# Minibinder design against a Micrarchaeota winged helix protein

A glutamate set among leucine and valine side chains marks this site on a winged helix DNA-binding domain-containing protein from unclassified Candidatus Micrarchaeota. The binder is an 84-residue, two-helix miniprotein. All structures here are predictions, and the binding outcomes are computed from their interfaces rather than measured.

Target sequence: MTDFLEVVEGSHTLNPKIFSLARLELLGVLVALGGDGATFTDFKVLDLSDGALHSNLKALKEMGYVNEDKVELNKKELTRYKVTRSGAEEFFRAKEWLKKFVEVF

Starting binder: MKFFENLSKEEREKVKRKSKKLYKKLEEWQEELEKHIPQLKKNYKKAKESGNKEMAKKTKKILDFLLELYDIVKKAIEKLKELL

Here is the predicted structure of the unmutated complex.
């Protein structure tokens, strides 16, 4: 049984820098894709601008929630993004908070 | 809901204030997801029709995630309306 006041106060423990739709979408996509990760082209299915993708991916990298490596596809080197352990944990913390909020009320 | 019956006046006001802030944020998210999801469904269909199996597989995983997020957001908005 979750304390009603505790759930409301729990919003203060979330990282506000990733509690936005764009950043949760990017983290959630990477979690959903798992070890396969995503190239920049894969993210374009989200219908976000190139600028929004670059800016938010850069921010998530700076926070340590996303890292990148190189992958070769059809003789071309591409950047591949993956969620880090801390990025996945922060994403799940935010998602579970929203689910508890729904379930408590 | 019985949860409010056990809260002090100050606690009820705090819950309502934070709930209003969350409600505004989630309304914006709902609006954006309602734009993103139809486009993603279209992209999934295009990937399937073009025979790009790898893109179709990735797009389906992304679509399933966004649909889950959308469901949570919608339910949270409905609950917040009951509080406000």
């Amino acid at each position: 049984m979750t304390d009603f006041l505790e759930v409301v106060e729990g919003s203060h423990t979330l990282n506000p820098k990733i509690f936005s739709l764009a950043r949760l979408e990017l983290l959630g996509v990477l979690v959903a894709l798992g070890g396969d990760g995503a190239t920049f082209t894969d993210f374009k299915v989200l219908d976000l601008s190139d600028g929004a993708l670059h800016s938010n991916l850069k921010a998530l990298k700076e926070m340590g929630y996303v890292n990148e490596d190189k992958v070769e596809l059809n003789k071309k080197e591409l950047t591949r993004y993956k969620v880090t352990r801390s990025g996945a944990e922060e994403f799940f913390r935010a998602k579970e908070w929203l689910k508890k909020f729904v379930e408590v009320f | 809901m019985k949860f409010f019956e056990n809260l002090s006046k100050e606690e009820r006001e705090k819950v309502k204030r934070k709930s209003k802030k969350l409600y505004k944020k989630l309304e914006e998210w709902q609006e954006e997801l309602e734009k993103h999801i139809p486009q993603l469904k279209k992209n999934y269909k295009k990937a399937k029709e073009s025979g790009n199996k790898e893109m179709a597989k990735k797009t389906k995983k992304i679509l399933d995630f966004l649909l889950e997020l959308y469901d949570i957001v919608k339910k949270a908005i409905e609950k917040l309306k009951e509080l406000l």

Each mutant is built on, and compared with, the baseline, meaning the best design so far. Mutations are always in the binder.

## 1. Lys25Gln, Glu32Ala, Gln39Asn, Ile72Leu

On helix 1, Lys25, Glu32 and Gln39 meet target Phe19, Leu21 and Asp47, respectively. Ile72, on helix 2, lies against target Lys95, Leu98 and Lys99.

Predicted binding is essentially unchanged, so the baseline stays. Gln25 adds a hydrogen bond to the target's Phe19 backbone, while Ala32 and Asn39 only graze their partners and Leu72 loses target Lys95. Gains and losses may cancel.

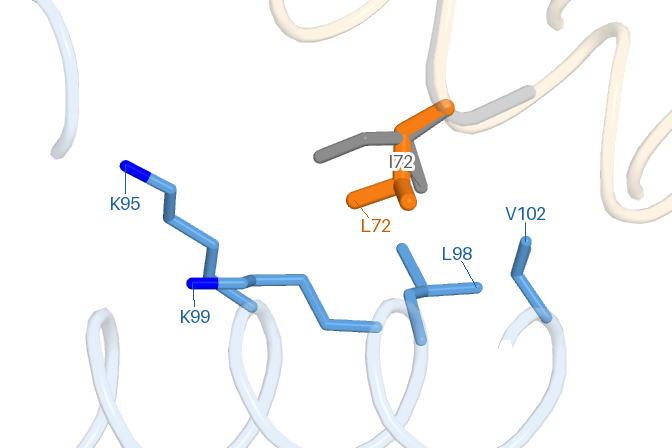
Ile72Leu beside target Lys95, Leu98, Lys99 and Val102, with the old side chain gray, the new one orange and target residues blue. Each close-up shows one of several predicted models, with close polar atoms joined by dashes; only those that persist from model to model count as bonds in the text.

## 2. Leu26Met, Trp29Ala, Glu32Asp, Ile62Glu

Trp29 covers target Phe19, Ser20, Leu21 and Leu24, and Ile62 meets target Val29 and Val45. Leu26 brushes target Leu98; Glu32 touches target Leu21.

The predicted effect is strongly negative, and no reliable complex emerges. Removing the large ring and placing a charge against valines are both plausible causes.

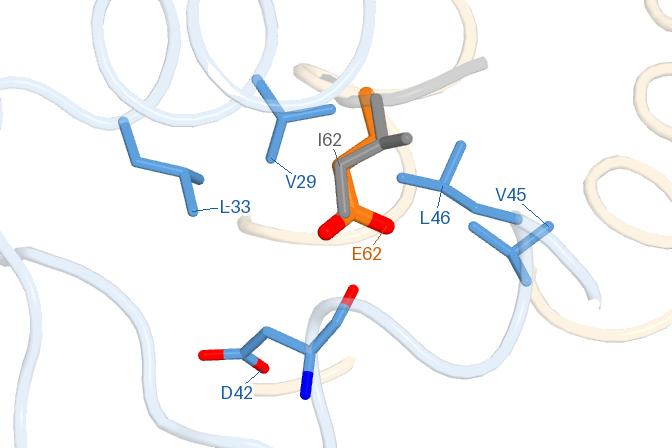
Ile62Glu with target Val29, Leu33, Asp42, Val45 and Leu46.

## 3. Trp29Leu, Leu66Tyr, Lys79Trp

Trp29 spans the patch around target Phe19. Leu66 contacts target Glu25 and Leu46, and Lys79 touches target Phe105 and hydrogen-bonds to its backbone.

The modelled interaction gets weaker. Tyr66 hydrogen-bonds to target Glu25 and Trp79 reaches target Phe4, Phe101 and Phe105, but Leu29 holds only Leu21. Binder His36 also loses its bond to target Glu25. The additions apparently cannot offset these losses.

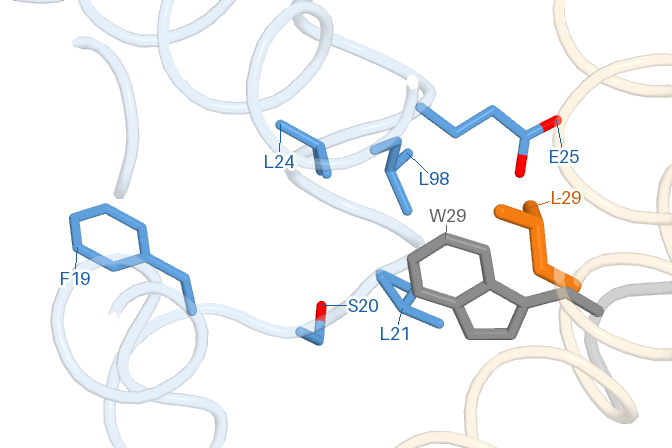
Trp29Leu with target Phe19, Ser20, Leu21 and Leu24.

## 4. Phe3Met, Glu68Arg, Leu69Arg, Ala76Val

Phe3 rests on target Phe4 and Val104, and Glu68 forms a salt bridge with target Lys95. Leu69 grazes target Leu21, and Ala76 grazes target Phe101 and Val102.

This mutant is expected to be a much weaker binder, with no dependable placement. Arg68 may repel target Lys95, and Arg69 may bring charge into a nonpolar region.

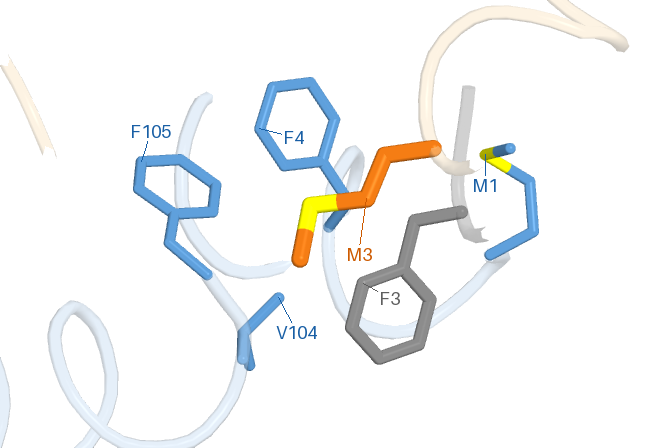
Phe3Met near target Phe4, Val104 and Phe105.

## 5. Lys18Phe, Leu22Lys, Lys25Gln

Along helix 1, Lys18 touches target Val8 and hydrogen-bonds to His12, Leu22 meets target Trp97 and Phe101, and Lys25 meets target Phe19.

The predicted effect is neutral. Phe18 nestles among target Val8, Ser11, Trp97 and Phe101, and Gln25 again bonds to the Phe19 backbone. Lys22 loses target Phe101, perhaps offsetting these gains.

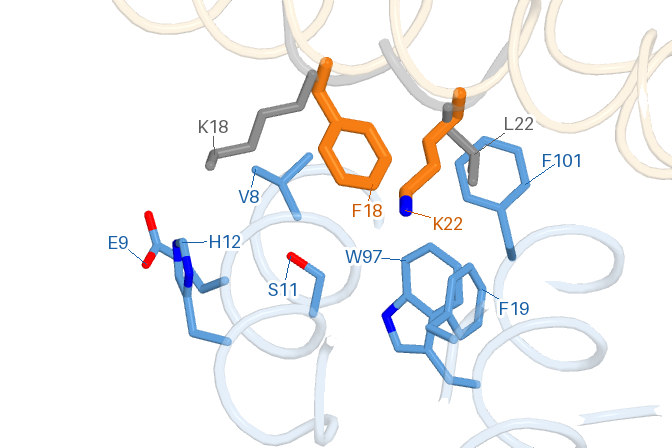
Lys18Phe and Leu22Lys with target Val8, Ser11, His12, Trp97 and Phe101.

## 6. Lys14Pro, Leu26Glu, Lys61Arg, Phe65Tyr

Lys14 pairs with target Glu9, Leu26 brushes target Leu98, and Lys61 touches target Leu33. Phe65 lies across target Glu25, Gly28, Val29 and Phe91.

Predicted binding is far weaker, and the binder's position is uncertain. Proline may disturb the start of helix 1, or Glu26 may suit its nonpolar surroundings poorly.

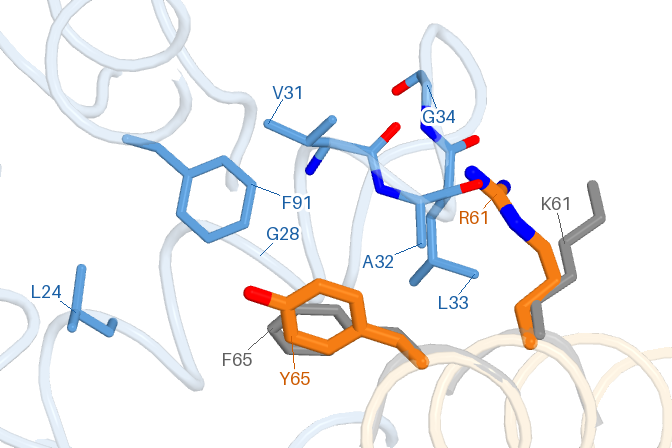
Phe65Tyr and Lys61Arg, overlaid on the earlier pose, near target Leu24, Gly28, Leu33 and Phe91.

## 7. Phe3Leu, Glu32Met, Leu66Ala, Leu83Lys

Near the binder's ends, Phe3 contacts target Phe4 and Val104, and Leu83 contacts target Phe4 and Phe105. Glu32 meets target Leu21; Leu66 meets target Glu25 and Leu46.

The predicted effect is negative. Met32 keeps its partner, but Leu3 and Ala66 lose steady contact and Lys83 retains only target Phe4. Reduced hydrophobic coverage is the likely cost.

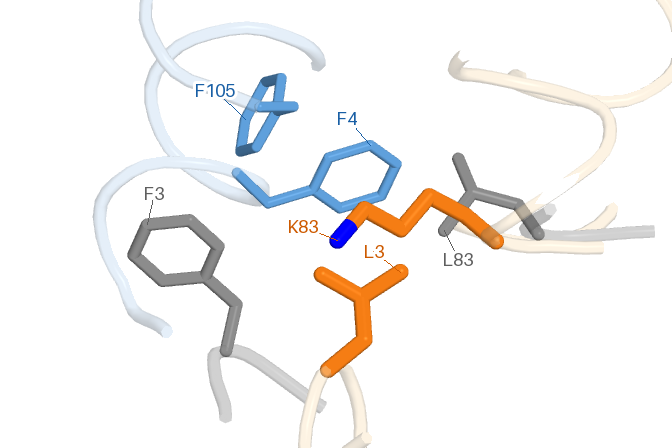
Phe3Leu and Leu83Lys by target Phe4 and Phe105, with the old binder overlaid on the new pose.

## 8. Lys18Phe, Gln39Asn, Glu54Tyr, Thr59Asp

Lys18 contacts target Val8 and His12, Gln39 touches target Asp47, and Thr59 grazes target Val45. Glu54 has no regular partner.

Predicted binding is stronger, and this becomes the baseline. Phe18 sits against target Val8, Ser11, Trp97 and Phe101, while the other new residues make no lasting contact. Binder His36 gains a bond to the target's Leu46 backbone. The ring at 18, now with binder Leu22 intact, is the likeliest contributor, though it is not tested alone.

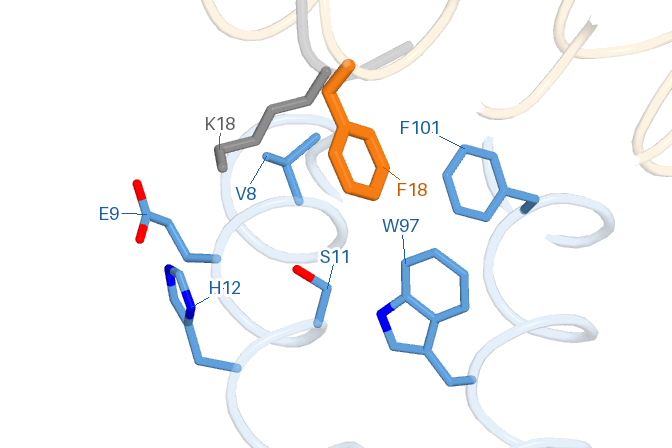
Lys18Phe among target Val8, Ser11, Trp97 and Phe101.

## 9. Met1Asn, Lys14Tyr, Tyr44Leu

Lys14 makes a salt bridge with target Glu9. Neither Met1 nor Tyr44 consistently touches the target in this baseline.

The modelled interaction gets stronger, and all three mutations carry forward. Tyr14 lies on target Leu5 and Val8, and binder Asn43 picks up target Val45; Asn1 and Leu44 remain uninvolved. Covering nonpolar surface is probably worth more here than an ion pair.

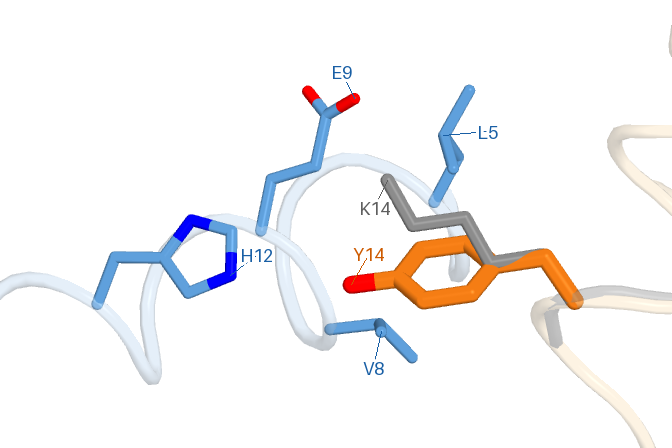
Lys14Tyr with target Leu5, Val8, Glu9 and His12.

## 10. Leu7Arg, Tyr14His, Lys58Phe, Lys79Asp

Leu7 touches target Leu5, and Tyr14 covers target Leu5 and Val8. Lys58 meets target Leu33, bonds to the Gly37 backbone and pairs with Asp42. Lys79 contacts target Phe101, Val102 and the Phe105 backbone.

The predicted effect is sharply negative. Arg7 gains a salt bridge with target Asp3, and Asp79 bonds to the target's Val102 backbone. However, His14 loses target Leu5, Phe58 cannot make lysine's polar bonds, and binder His36 releases target Leu46. These losses probably dominate.

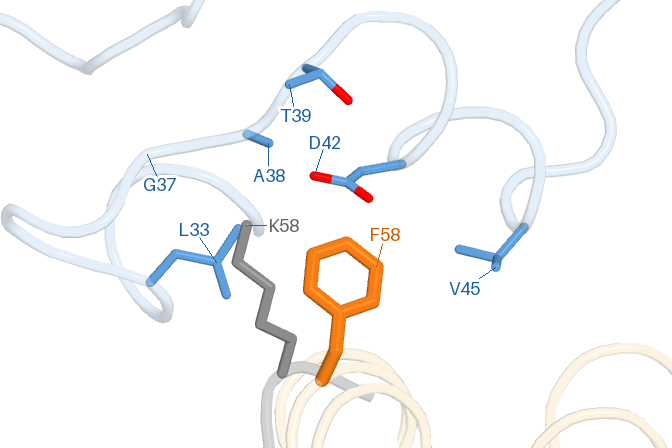
Lys58Phe with target Leu33, Gly37 and Asp42.

## 11. Leu7Tyr, Asn43Gln, Glu68Ala, Leu83Ile

Leu7, Asn43 and Leu83 touch target Leu5, Val45 and Phe4, respectively. Glu68 pairs with target Lys95.

The modelled interaction holds level, and the baseline stays. Tyr7 hydrogen-bonds to target Asp3 and the Leu5 backbone, and Ile83 adds target Phe105. Gln43 loosens its contact and Ala68 drops the salt bridge, which seems dispensable in this combination.

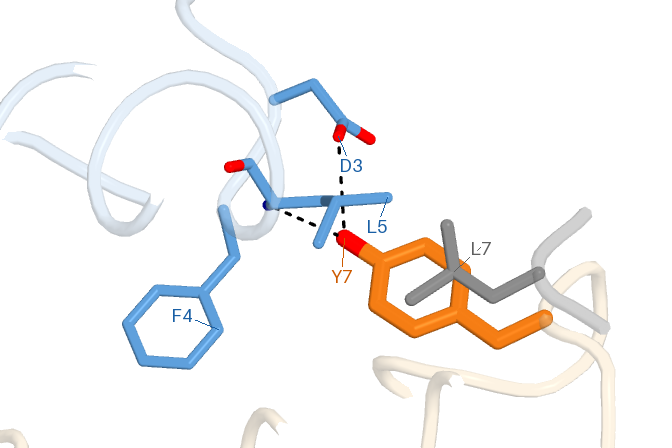
Leu7Tyr with target Asp3, Phe4 and Leu5.

## 12. Leu22Pro, Leu40Val, Phe65Tyr

Leu22 contacts target Trp97 and Phe101, and Leu40 contacts target Val45. Phe65 lies over target Gly28 and its neighbours.

Predicted binding stays about the same. Tyr65 bonds to the target's Leu24 backbone, Val40 keeps target Val45, and Pro22 retains only target Phe101. Tyr65 is therefore unlikely to explain mutant 6 alone. The contacts do not explain why a mid-helix proline is tolerated.

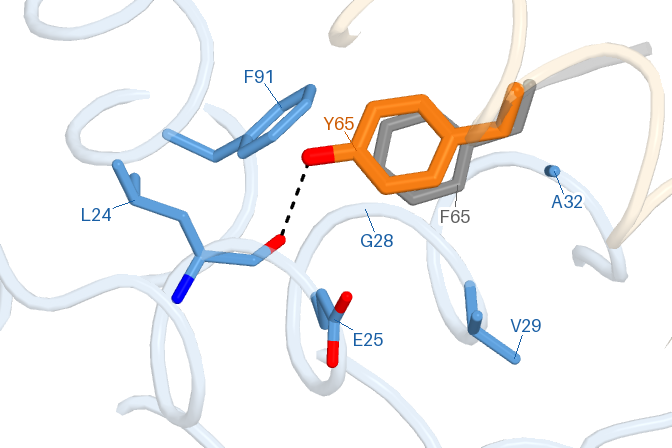
Phe65Tyr with target Leu24, Glu25, Gly28 and Phe91.

## 13. Val15Asp, Trp29Met, Ile62Val, Glu68Tyr

Val15 sits against target Phe4, Leu5 and Val8, and Trp29 against the target's Phe19 patch. Ile62 meets target Val29 and Leu33; Glu68 pairs with target Lys95.

A far weaker binder is expected, and the prediction yields no trustworthy arrangement. Asp15 would bring charge to a hydrophobic patch, and methionine probably cannot replace tryptophan's broad face.

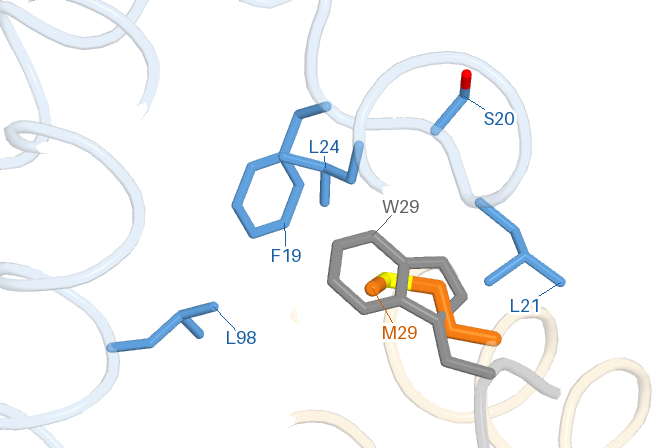
Trp29Met with target Phe19, Ser20, Leu21 and Leu24.

## 14. Lys25Gln, Ile37Val, Leu40Ala, Lys79Gly

Lys25 touches target Phe19, Leu40 touches target Val45, and Ile37 has no steady partner. Lys79 contacts target Phe101, Val102 and Phe105.

The predicted effect is positive, making this the new baseline. Gln25 bonds to the target's Phe19 backbone, while Ala40 and Gly79 keep only faint contact and Val37 has none. Binder Asn39 now bonds to the target's Val45 backbone, perhaps because Ala40 leaves room. Gln25 also appears in two neutral mutants, so it may not suffice alone.

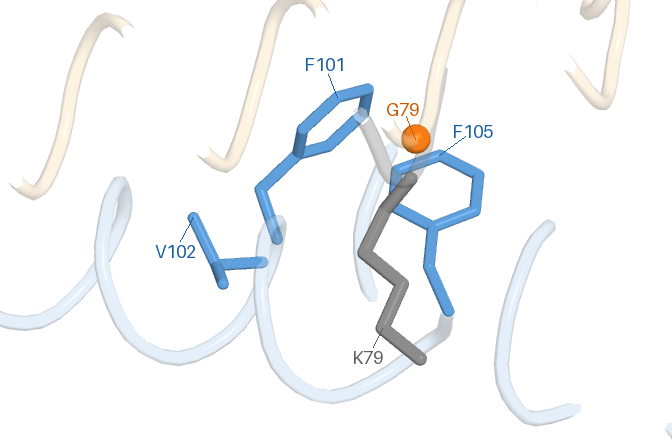
Lys79Gly near target Phe101, Val102 and Phe105.

## 15. Phe18Met, His36Leu, Leu66Lys, Gly79Ile

Phe18 contacts target Val8, Ser11 and Trp97. His36 hydrogen-bonds to target Glu25 and the Leu46 backbone, Leu66 touches both residues, and Gly79 grazes target Phe105.

The modelled interaction gets much weaker. Lys66 pairs with target Glu25 and Ile79 reaches target Phe101, Val102 and Phe105, but Met18 keeps only Val8 and Leu36 cannot make histidine's bonds. The new salt bridge may not repay burying a charge.

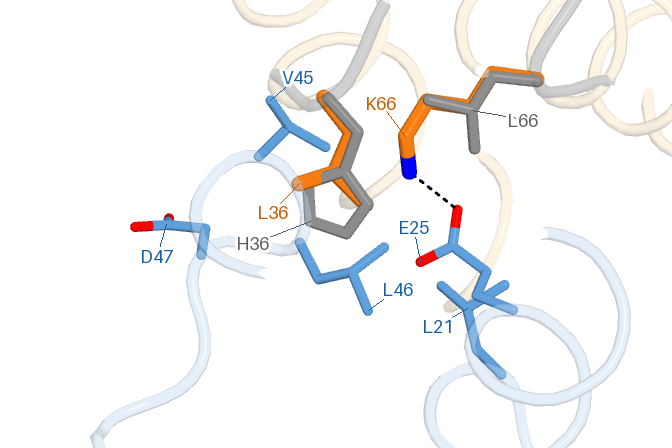
His36Leu and Leu66Lys with target Glu25, Val45, Leu46 and Asp47.

## 16. Glu11Trp, Phe18Trp, His36Met, Asn43Gly

Glu11 touches target Leu5, and Asn43 brushes target Val45. Phe18 meets target Val8, Ser11 and Trp97, while His36 bonds to target Glu25 and Leu46.

Predicted binding is weaker. Trp11 adds target Glu9, and Trp18 adds target Phe4, Phe101 and a hydrogen bond to Ser11. Gly43 loses contact, and Met36 touches target Leu21, Glu25 and Leu46 without hydrogen bonding. Losing histidine's bonds may outweigh the added bulk, though binder Phe3 and Tyr14 also lose contacts.

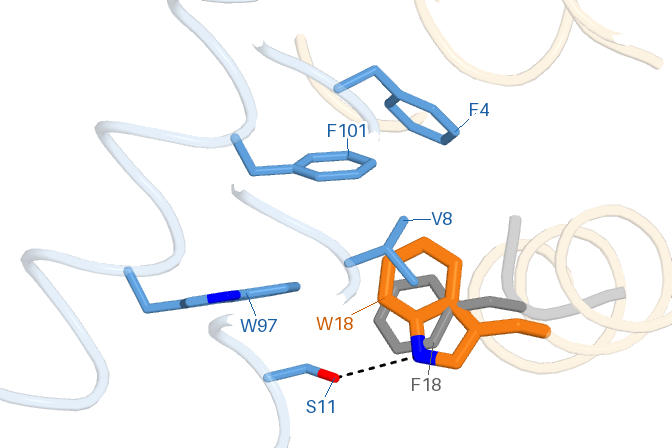
Phe18Trp with target Phe4, Val8, Ser11, Trp97 and Phe101.

## The resulting design

Mutant 14 is the best overall, combining its own mutations with those of mutants 8 and 9. Its interface is confidently modelled, and its predicted binding is far stronger than the starting design's.

Final binder: NKFFENLSKEEREYVKRFSKKLYKQLEEWQEELEKHVPNAKKNLKKAKESGNKYMAKKDKKILDFLLELYDIVKKAIEGLKELL

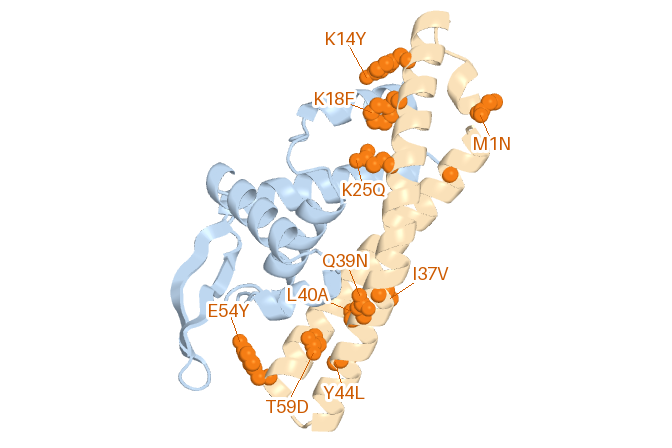
The final complex, with the target pale blue, the binder pale orange and side chains that differ from the start as orange spheres.

## What this target wants

Because mutations come in groups, single-position preferences are inferences. The predictions favor aromatic side chains along binder helix 1: Tyr14 over target Leu5 and Val8, Phe18 by target Trp97, and Trp29 across target Phe19, Leu21 and Leu24. They also favor nonpolar Val15, Ile62 and Leu66 in the binder, with phenylalanine or tyrosine at 65.

The favored polar groups have specific partners. Binder His36 bonds to target Glu25 and the Leu46 backbone, and binder Lys58 to target Asp42 and the Gly37 backbone. Binder Gln25 and Asn39 reach the target backbone at Phe19 and Val45.

The predictions argue against shrinking binder Trp29, making position 36 nonpolar, or adding charge at 15, 62, 66 or 69. Binder positions 40 and 79 can be small, and extra contacts at the edges are not predicted to make up for losses at the centre.